Researcher: A phenylalanine sits in a helix rich in acidic residues on our target, a Knr4/Smi1-like domain-containing protein from Bacillus. The target sequence is: MNLNFEYTFKQIKAEDIEIFERLNGLELPEDYKSFLLRDNGGKSNRRRFTTKDDVVTSSIMMFFPLSEETENNLQNSLNYYIKGNKLPSRLIPIGKDPADNIICMSIHGSDIGSVYHCHTYQIKNEAELEAKFIREIASSFTEFINKLSEK

The starting binder is this nanobody: QVQLVESGGGLVQAGGSLRLSCAASERDSNIQAMGWFRQAPGKEREFVAAIILLIGRTDYADSVKGRFTISRDNNKNTISLQMNSLKPEDTAVYYCAASTSYLHFTDESLYSHWGQGTQVTVSS

In silico complex, binder last:
């Protein structure tokens, strides 16, 4: 299911995604890559979700683009949250909610493709104490996109 | 800090050839694209040619396609510009530039590192 966007960023090619994967030593799920090729991030009309455990209801206010047009982009978010050890290393940030919490997708391990809401703090916390703030939204990027509603 | 050093400029007759080289002072894994820009007297600086270092994808200004060839040496972090069939209109200061982004690599605004420039003069 495709999203309609209020704005999106300059189109990219499959080769651009391949370079991103090679530079960062990662592999993105095929459904997510197809999404990026069609609409390179931005703000969709359908953006509301609830986590599978019904604890968090929020919105993806911006899908991070593969782009230098904004500082809120895939590379900068990966650098800050993952390479900066603020979130588990199996995840990649794919967007943000209204409170600047992070929507992430798993790219390693047994849960590849699963999408999470990650409650982030500006102060340091123990990783064990923060584990309760990573909550599953969907088992794949496609499921995530299909769950999004207008509100 | 990356420093870029150009060489190979000079005076040449129309129809002649020159080869420019640009070396980065140190290998920087953050440099993803390099290119050549030029500025003729009284004109805005313009794109000439660029290359994405990782994959070798190139692009050229229409005015130089078929005459100029950009190439890379990944081991030395060096690029070259072979300029053939030179015309008086090619007379300019040629600048080497480097960017930490491969996206839209023909866009001057994304280049953060610049050489001092080398003069190319093509006499009629």
């Amino acid at each position: 299911m495709n999203l309609n966007f209020e704005y999106t960023f300059k189109q990219i090619k499959a080769e651009d995604i391949e370079i991103f994967e090679r530079l960062n030593g990662l592999e993105l799920p095929e459904d997510y890559k197809s999404f990026l090729l069609r609409d390179n991030g931005g703000k969709s009309n359908r953006r509301r979700f609830t986590t599978k455990d019904d604890v968090v209801t929020s919105s993806i206010m911006m899908f991070f683009p593969l782009s230098e047009e904004t500082e809120n982009n895939l590379q900068n978010s990966l650098n800050y949250y993952i390479k900066g050890n603020k979130l588990p290393s199996r995840l990649i940030p794919i967007g943000k909610d209204p409170a600047d919490n992070i929507i992430c997708m798993s790219i390693h391990g047994s849960d590849i493709g699963s999408v999470y809401h990650c409650h982030t703090y500006q102060i340091k916390n123990e990783a064990e104490l923060e584990a309760k703030f990573i909550r599953e939204i969907a088992s794949s990027f496609t499921e995530f996109i299909n769950k999004l509603s207008e509100k | 800090q990356v420093q870029l050093v150009e060489s190979g400029g000079g005076l040449v007759q129309a129809g002649g050839s020159l080869r420019l080289s640009c070396a980065a002072s140190e290998r920087d894994s953050n440099i993803q694209a390099m290119g050549w820009f030029r500025q003729a007297p009284g004109k805005e600086r313009e794109f000439v040619a660029a290359i994405i270092l990782l994959i070798g994808r190139t692009d050229y200004a229409d005015s130089v396609k078929g005459r100029f060839t950009i190439s890379r040496d990944n081991n030395k972090n060096t690029i070259s510009l072979q300029m053939n069939s030179l015309k008086p209109e090619d007379t300019a200061v040629y600048y080497c530039a480097a960017s930490t982004s491969y996206l839209h690599f023909t866009d001057e605004s994304l280049y953060s590192h610049w050489g001092q420039g080398t003069q190319v003069t093509v006499s009629s």

Modeller: Every structure and binding effect here is a computational call on a predicted interface, not a measurement. Numbering is sequential along each chain, with no antibody scheme.

Researcher: Does L54Y in the binder's CDR2, together with Y102I in CDR3, strengthen binding?

Modeller: No, predicted binding gets weaker. Neither the start nor this variant has a reliable placement on the target, so contacts cannot explain the loss. The start remains the working design.

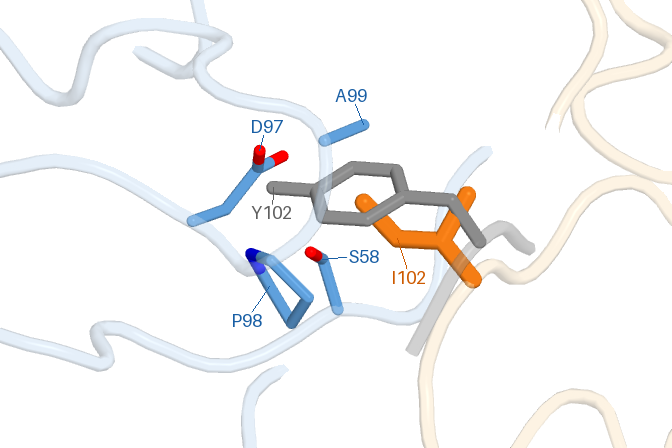
Y102I near target S58, D97, P98 and A99, with the old binder overlaid on the new pose; in close-ups the old side chain is gray, the new one orange and target residues blue. These views use one predicted model apiece and draw its polar contacts as dashes; the description keeps to bonds found in a majority of the models.

Researcher: What should I expect from Q32Y in CDR1?

Modeller: Binding is likely comparable. An aromatic ring replaces a polar amide, but the pose stays uncertain, and we keep Q32.

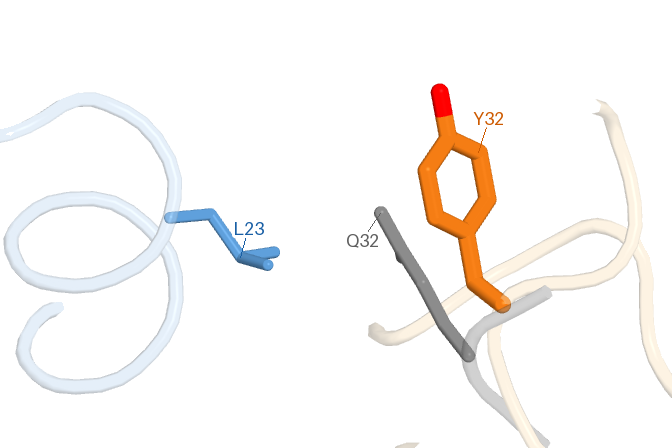
Q32Y beside target L23.

Researcher: What's the outcome of L54Y with I55L, both in CDR2?

Modeller: A predicted reduction, again without a trustworthy pose. Both variants containing L54Y fare worse, but each carries a second mutation, so the tyrosine cannot be singled out.

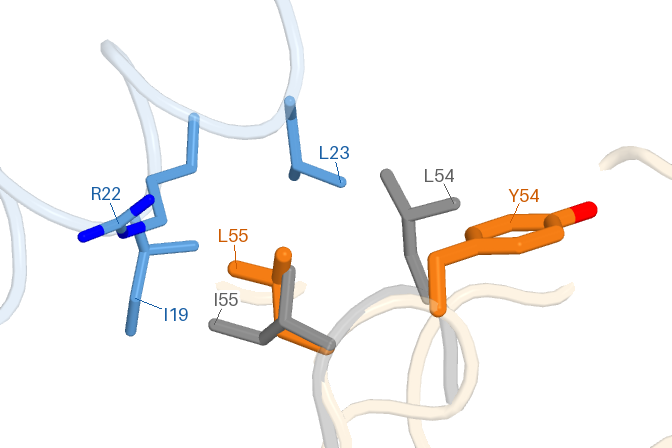
I55L and L54Y near target I19, R22 and L23, with the old binder overlaid on the new pose.

Researcher: A colleague thinks Q32W with L54D binds more poorly than the working design. Is that true?

Modeller: No, predicted binding is comparable. The pair adds bulk to CDR1 and charge to CDR2, yet the nanobody still has no clear placement. Neither mutation is kept.

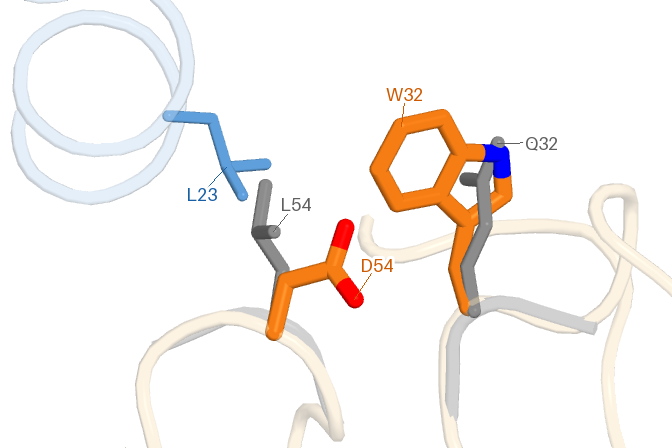
L54D and Q32W, with target L23 and the old binder overlaid on the new pose.

Researcher: Does Y102F alone strengthen binding?

Modeller: No, it is predicted to weaken it. Only the hydroxyl is removed, which suggests that group matters, though neither pose is dependable enough to show its partner.

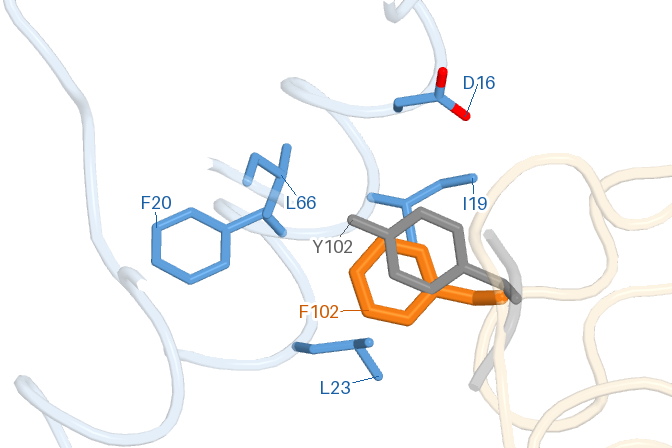
Y102F among target D16, I19, F20, L23 and L66.

Researcher: And the expected result of Y102V?

Modeller: Binding is likely impaired. Valine gives up both ring and hydroxyl, and the placement remains unresolved. Y102 stays.

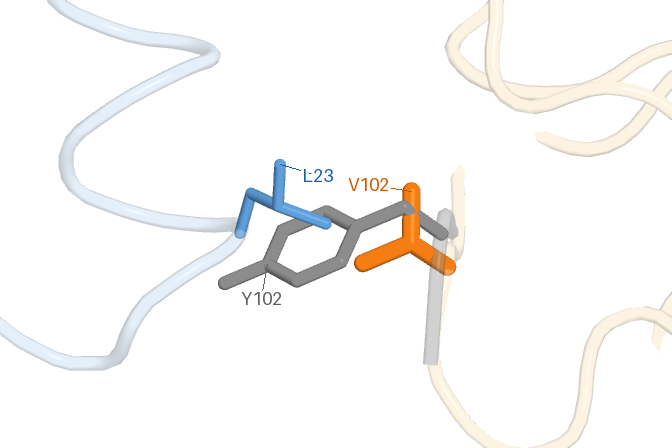
Y102V beside target L23.

Researcher: What comes of F105I in CDR3?

Modeller: A predicted improvement, and the nanobody now has a credible pose. I105 makes no consistent contact with the target, so contacts don't explain the gain; the smaller side chain may help the loop settle. This becomes the working design.

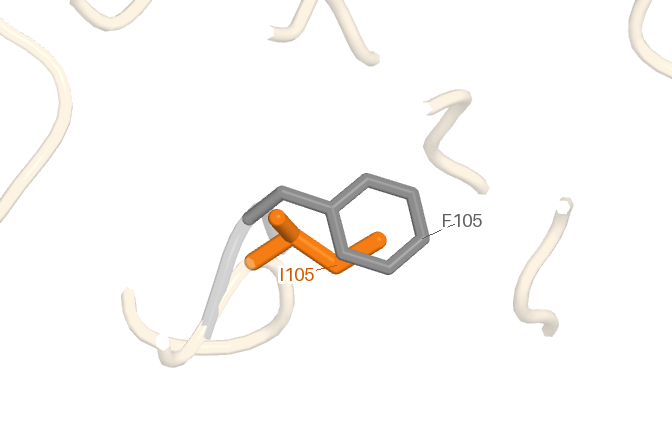
F105I, with no target residue close enough to draw.

Researcher: Is I55M with Y102M a poorer binder than that?

Modeller: Yes, far poorer in the prediction. In the working design, binder I55 rests against target E15 and I19, while Y102 nestles among target D16, I19, F20 and L23. With two methionines, the pose becomes unreliable. Flexible chains may fill this helical surface less well than a branched side chain and a ring, but their effects cannot be separated.

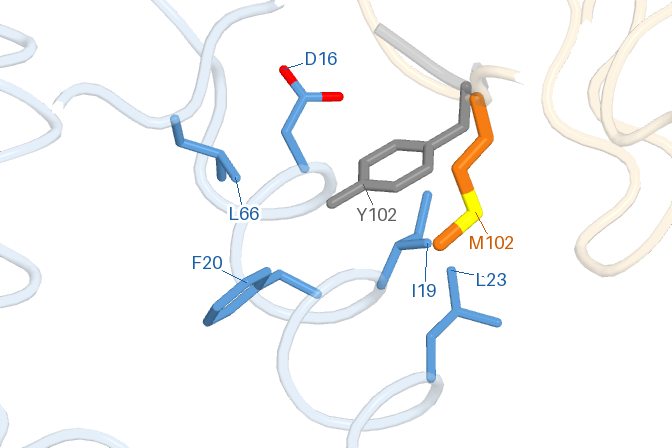
Y102M near target D16, I19, F20, L23 and L66, with the variant overlaid on the earlier pose.

Researcher: Does L110F in CDR3 strengthen binding?

Modeller: No, computed binding gets much weaker. Binder L110 lies against target E68, and with phenylalanine there the model cannot place the nanobody confidently. The ring may be too bulky for this part of the loop, so we keep leucine.

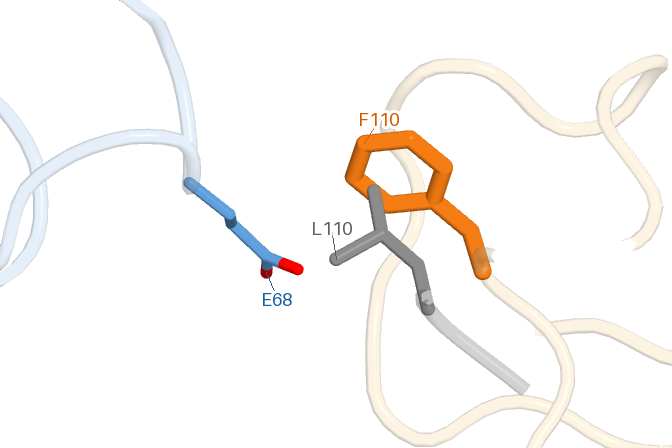
L110F beside target E68.

Researcher: Give me the expected outcome of R57Y in CDR2.

Modeller: Binding is likely much improved. Binder R57 forms salt bridges with target E15 and D16, but also sits near the like charge of target K13. Y57 instead packs against target E18 and I19, and the pose shifts. Binder I55 moves from target I19 to R22 and L23, Y102 trades target D16 for L66, and S101 stops packing against target E68.

Covering an exposed isoleucine and escaping the repulsion plausibly outweigh the lost salt bridges, which are often worth little on a surface open to water. R57Y joins the working design.

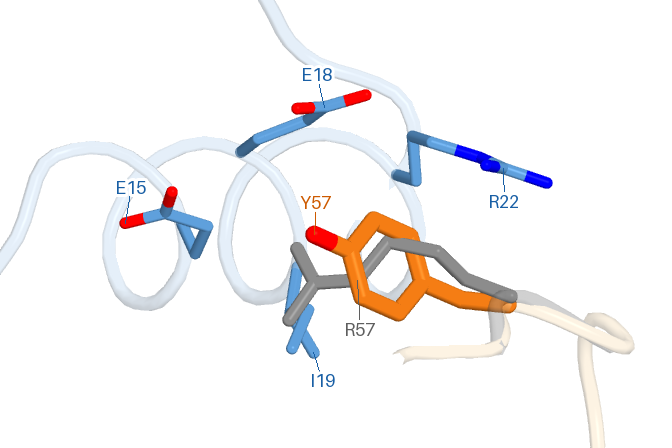
R57Y near target E15, E18, I19 and R22, with the old binder overlaid on the new pose.

Researcher: What's the outcome of Y102W with T106R, both in CDR3?

Modeller: A predicted reduction. Tryptophan retains the tyrosine's packing with target I19, F20, L23 and L66, but loses its hydrogen bond to target Q75. Binder T106 only grazes target K13, and R106 finds no lasting partner. Elsewhere, binder L54 leaves target L23, and binder D59 approaches the like charge of target E15. The missing hydrogen bond would echo Y102F, though either mutation could be responsible. Neither is kept.

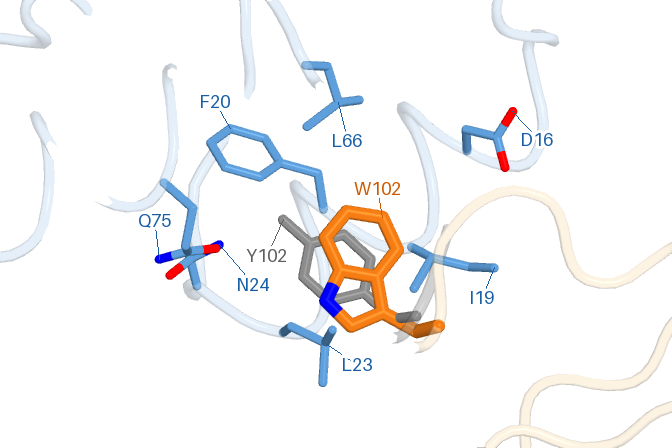
Y102W among target I19, F20, L23, L66 and Q75.

Researcher: My colleague expects I55T with D107Q to bind more poorly. Do you agree?

Modeller: Yes, the predicted loss is large. Binder I55 packs against target R22 and L23 and makes a backbone hydrogen bond to R22, while D107 in CDR3 forms a salt bridge with target K10. The variant has no dependable pose. Threonine offers less nonpolar surface and glutamine has no charge, so either could contribute.

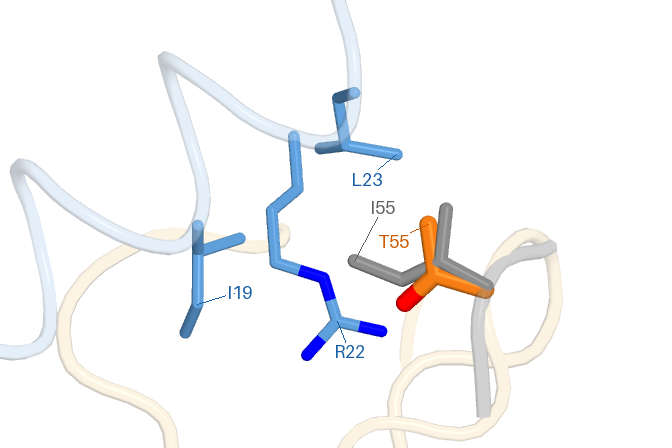
I55T near target I19, R22 and L23, with the variant overlaid on the earlier pose.

Researcher: Does H104R in CDR3 strengthen binding?

Modeller: No, modelled binding gets far weaker. Binder H104 lies against target K10 and I12, with a backbone hydrogen bond to target D16. Arginine keeps that bond and still touches K10, but loses I12 and brings positive charge next to the lysine. The salt bridge from binder D107 to K10 disappears, as does Y102's contact with target L66. Repulsion probably unsettles the loop, so histidine stays.

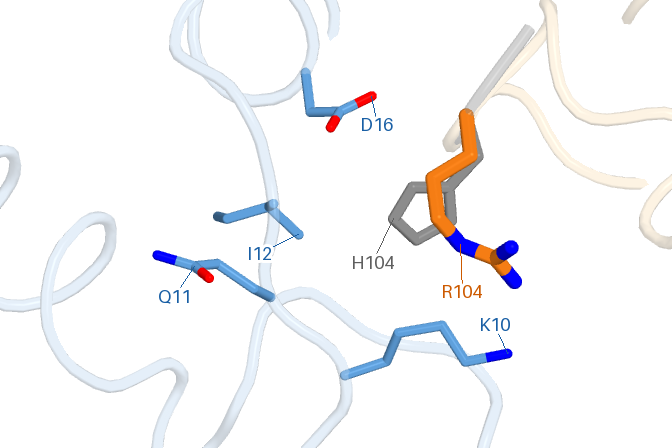
H104R near target K10, Q11, I12 and D16.

Researcher: What do you expect from D107E with L110V?

Modeller: Binding is likely improved. Binder E107 preserves the salt bridge with target K10. L110 only brushes that lysine in the current pose, and V110 has no persistent target contact. The longer acid may reach K10 more comfortably, or valine may suit the loop; the contacts don't settle it. Both mutations enter the working design.

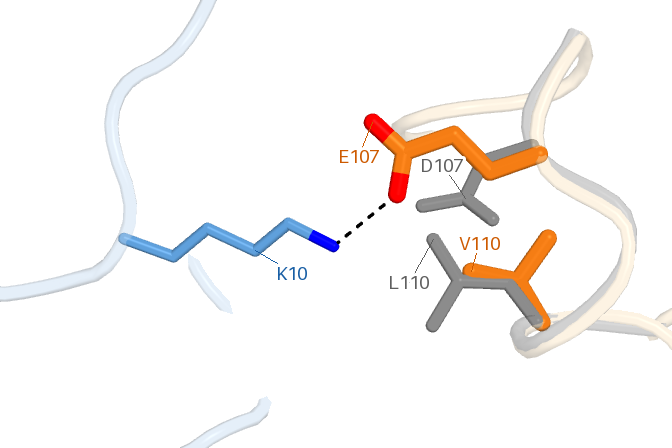
D107E and L110V, with target K10.

Researcher: What's the outcome of S101T in CDR3?

Modeller: No meaningful shift is predicted. Serine and threonine both hydrogen bond to target E68, so the extra methyl appears to add little. We keep S101.

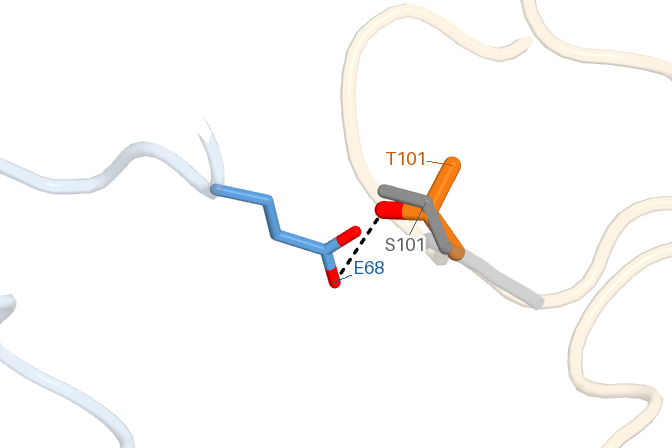
S101T beside target E68.

Researcher: Is it true that L103D in CDR3 binds more poorly than the working design?

Modeller: Yes, much more poorly by prediction. Binder L103 tucks against target D16, L66 and S67, and with aspartate the pose is no longer credible. A carboxylate there would probably repel D16 while giving up nonpolar contact with L66.

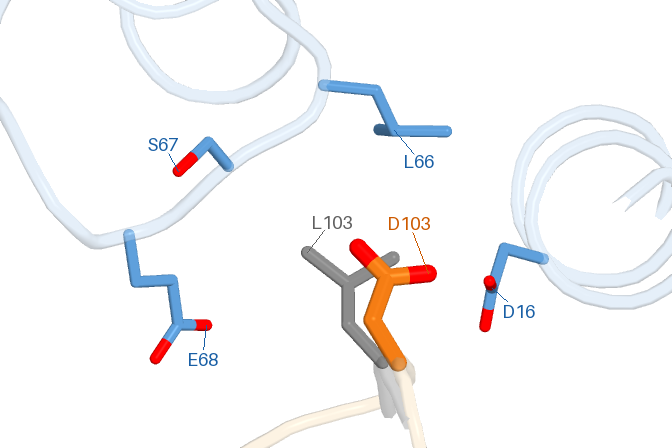
L103D near target D16, L66, S67 and E68, with the variant overlaid on the earlier pose.

Researcher: Which design is best overall?

Modeller: The one carrying R57Y, F105I, D107E and L110V. It has a confidently modelled interface and is predicted to bind far better than the start. Its sequence is: QVQLVESGGGLVQAGGSLRLSCAASERDSNIQAMGWFRQAPGKEREFVAAIILLIGYTDYADSVKGRFTISRDNNKNTISLQMNSLKPEDTAVYYCAASTSYLHITEESVYSHWGQGTQVTVSS

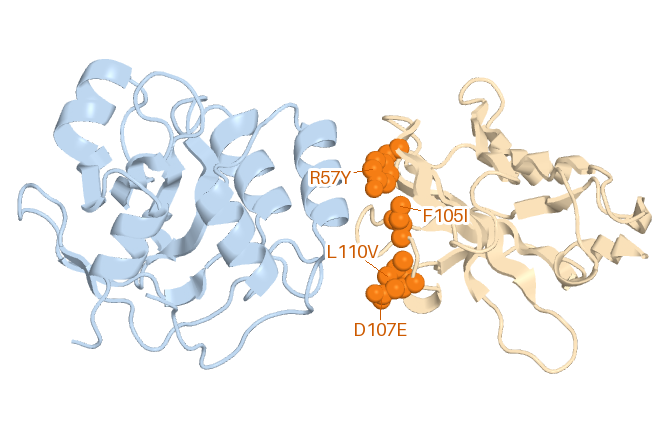
The whole final complex, with the target pale blue, the binder pale orange and side chains that differ from the start as orange spheres.

Researcher: So what does this target want from a binder?

Modeller: The predictions favor nonpolar cover for the helical patch of target I19, F20 and L23. In CDR2, I52 and Y57 cover I19, while L54 and I55 meet L23. In CDR3, they favor tyrosine at 102, with its ring against all three and its hydroxyl available to target Q75, and leucine at 103 against target L66.

Around that core, they favor a small hydroxyl side chain at binder 101 for target E68, histidine at 104 against target K10 and I12, and an acid at 107 for K10. Modest aliphatic residues suit 105 and 110, apparently indirectly.

They argue against arginine near target K10 or K13, an acid at binder 103, phenylalanine at 105 or 110, and replacing Y102.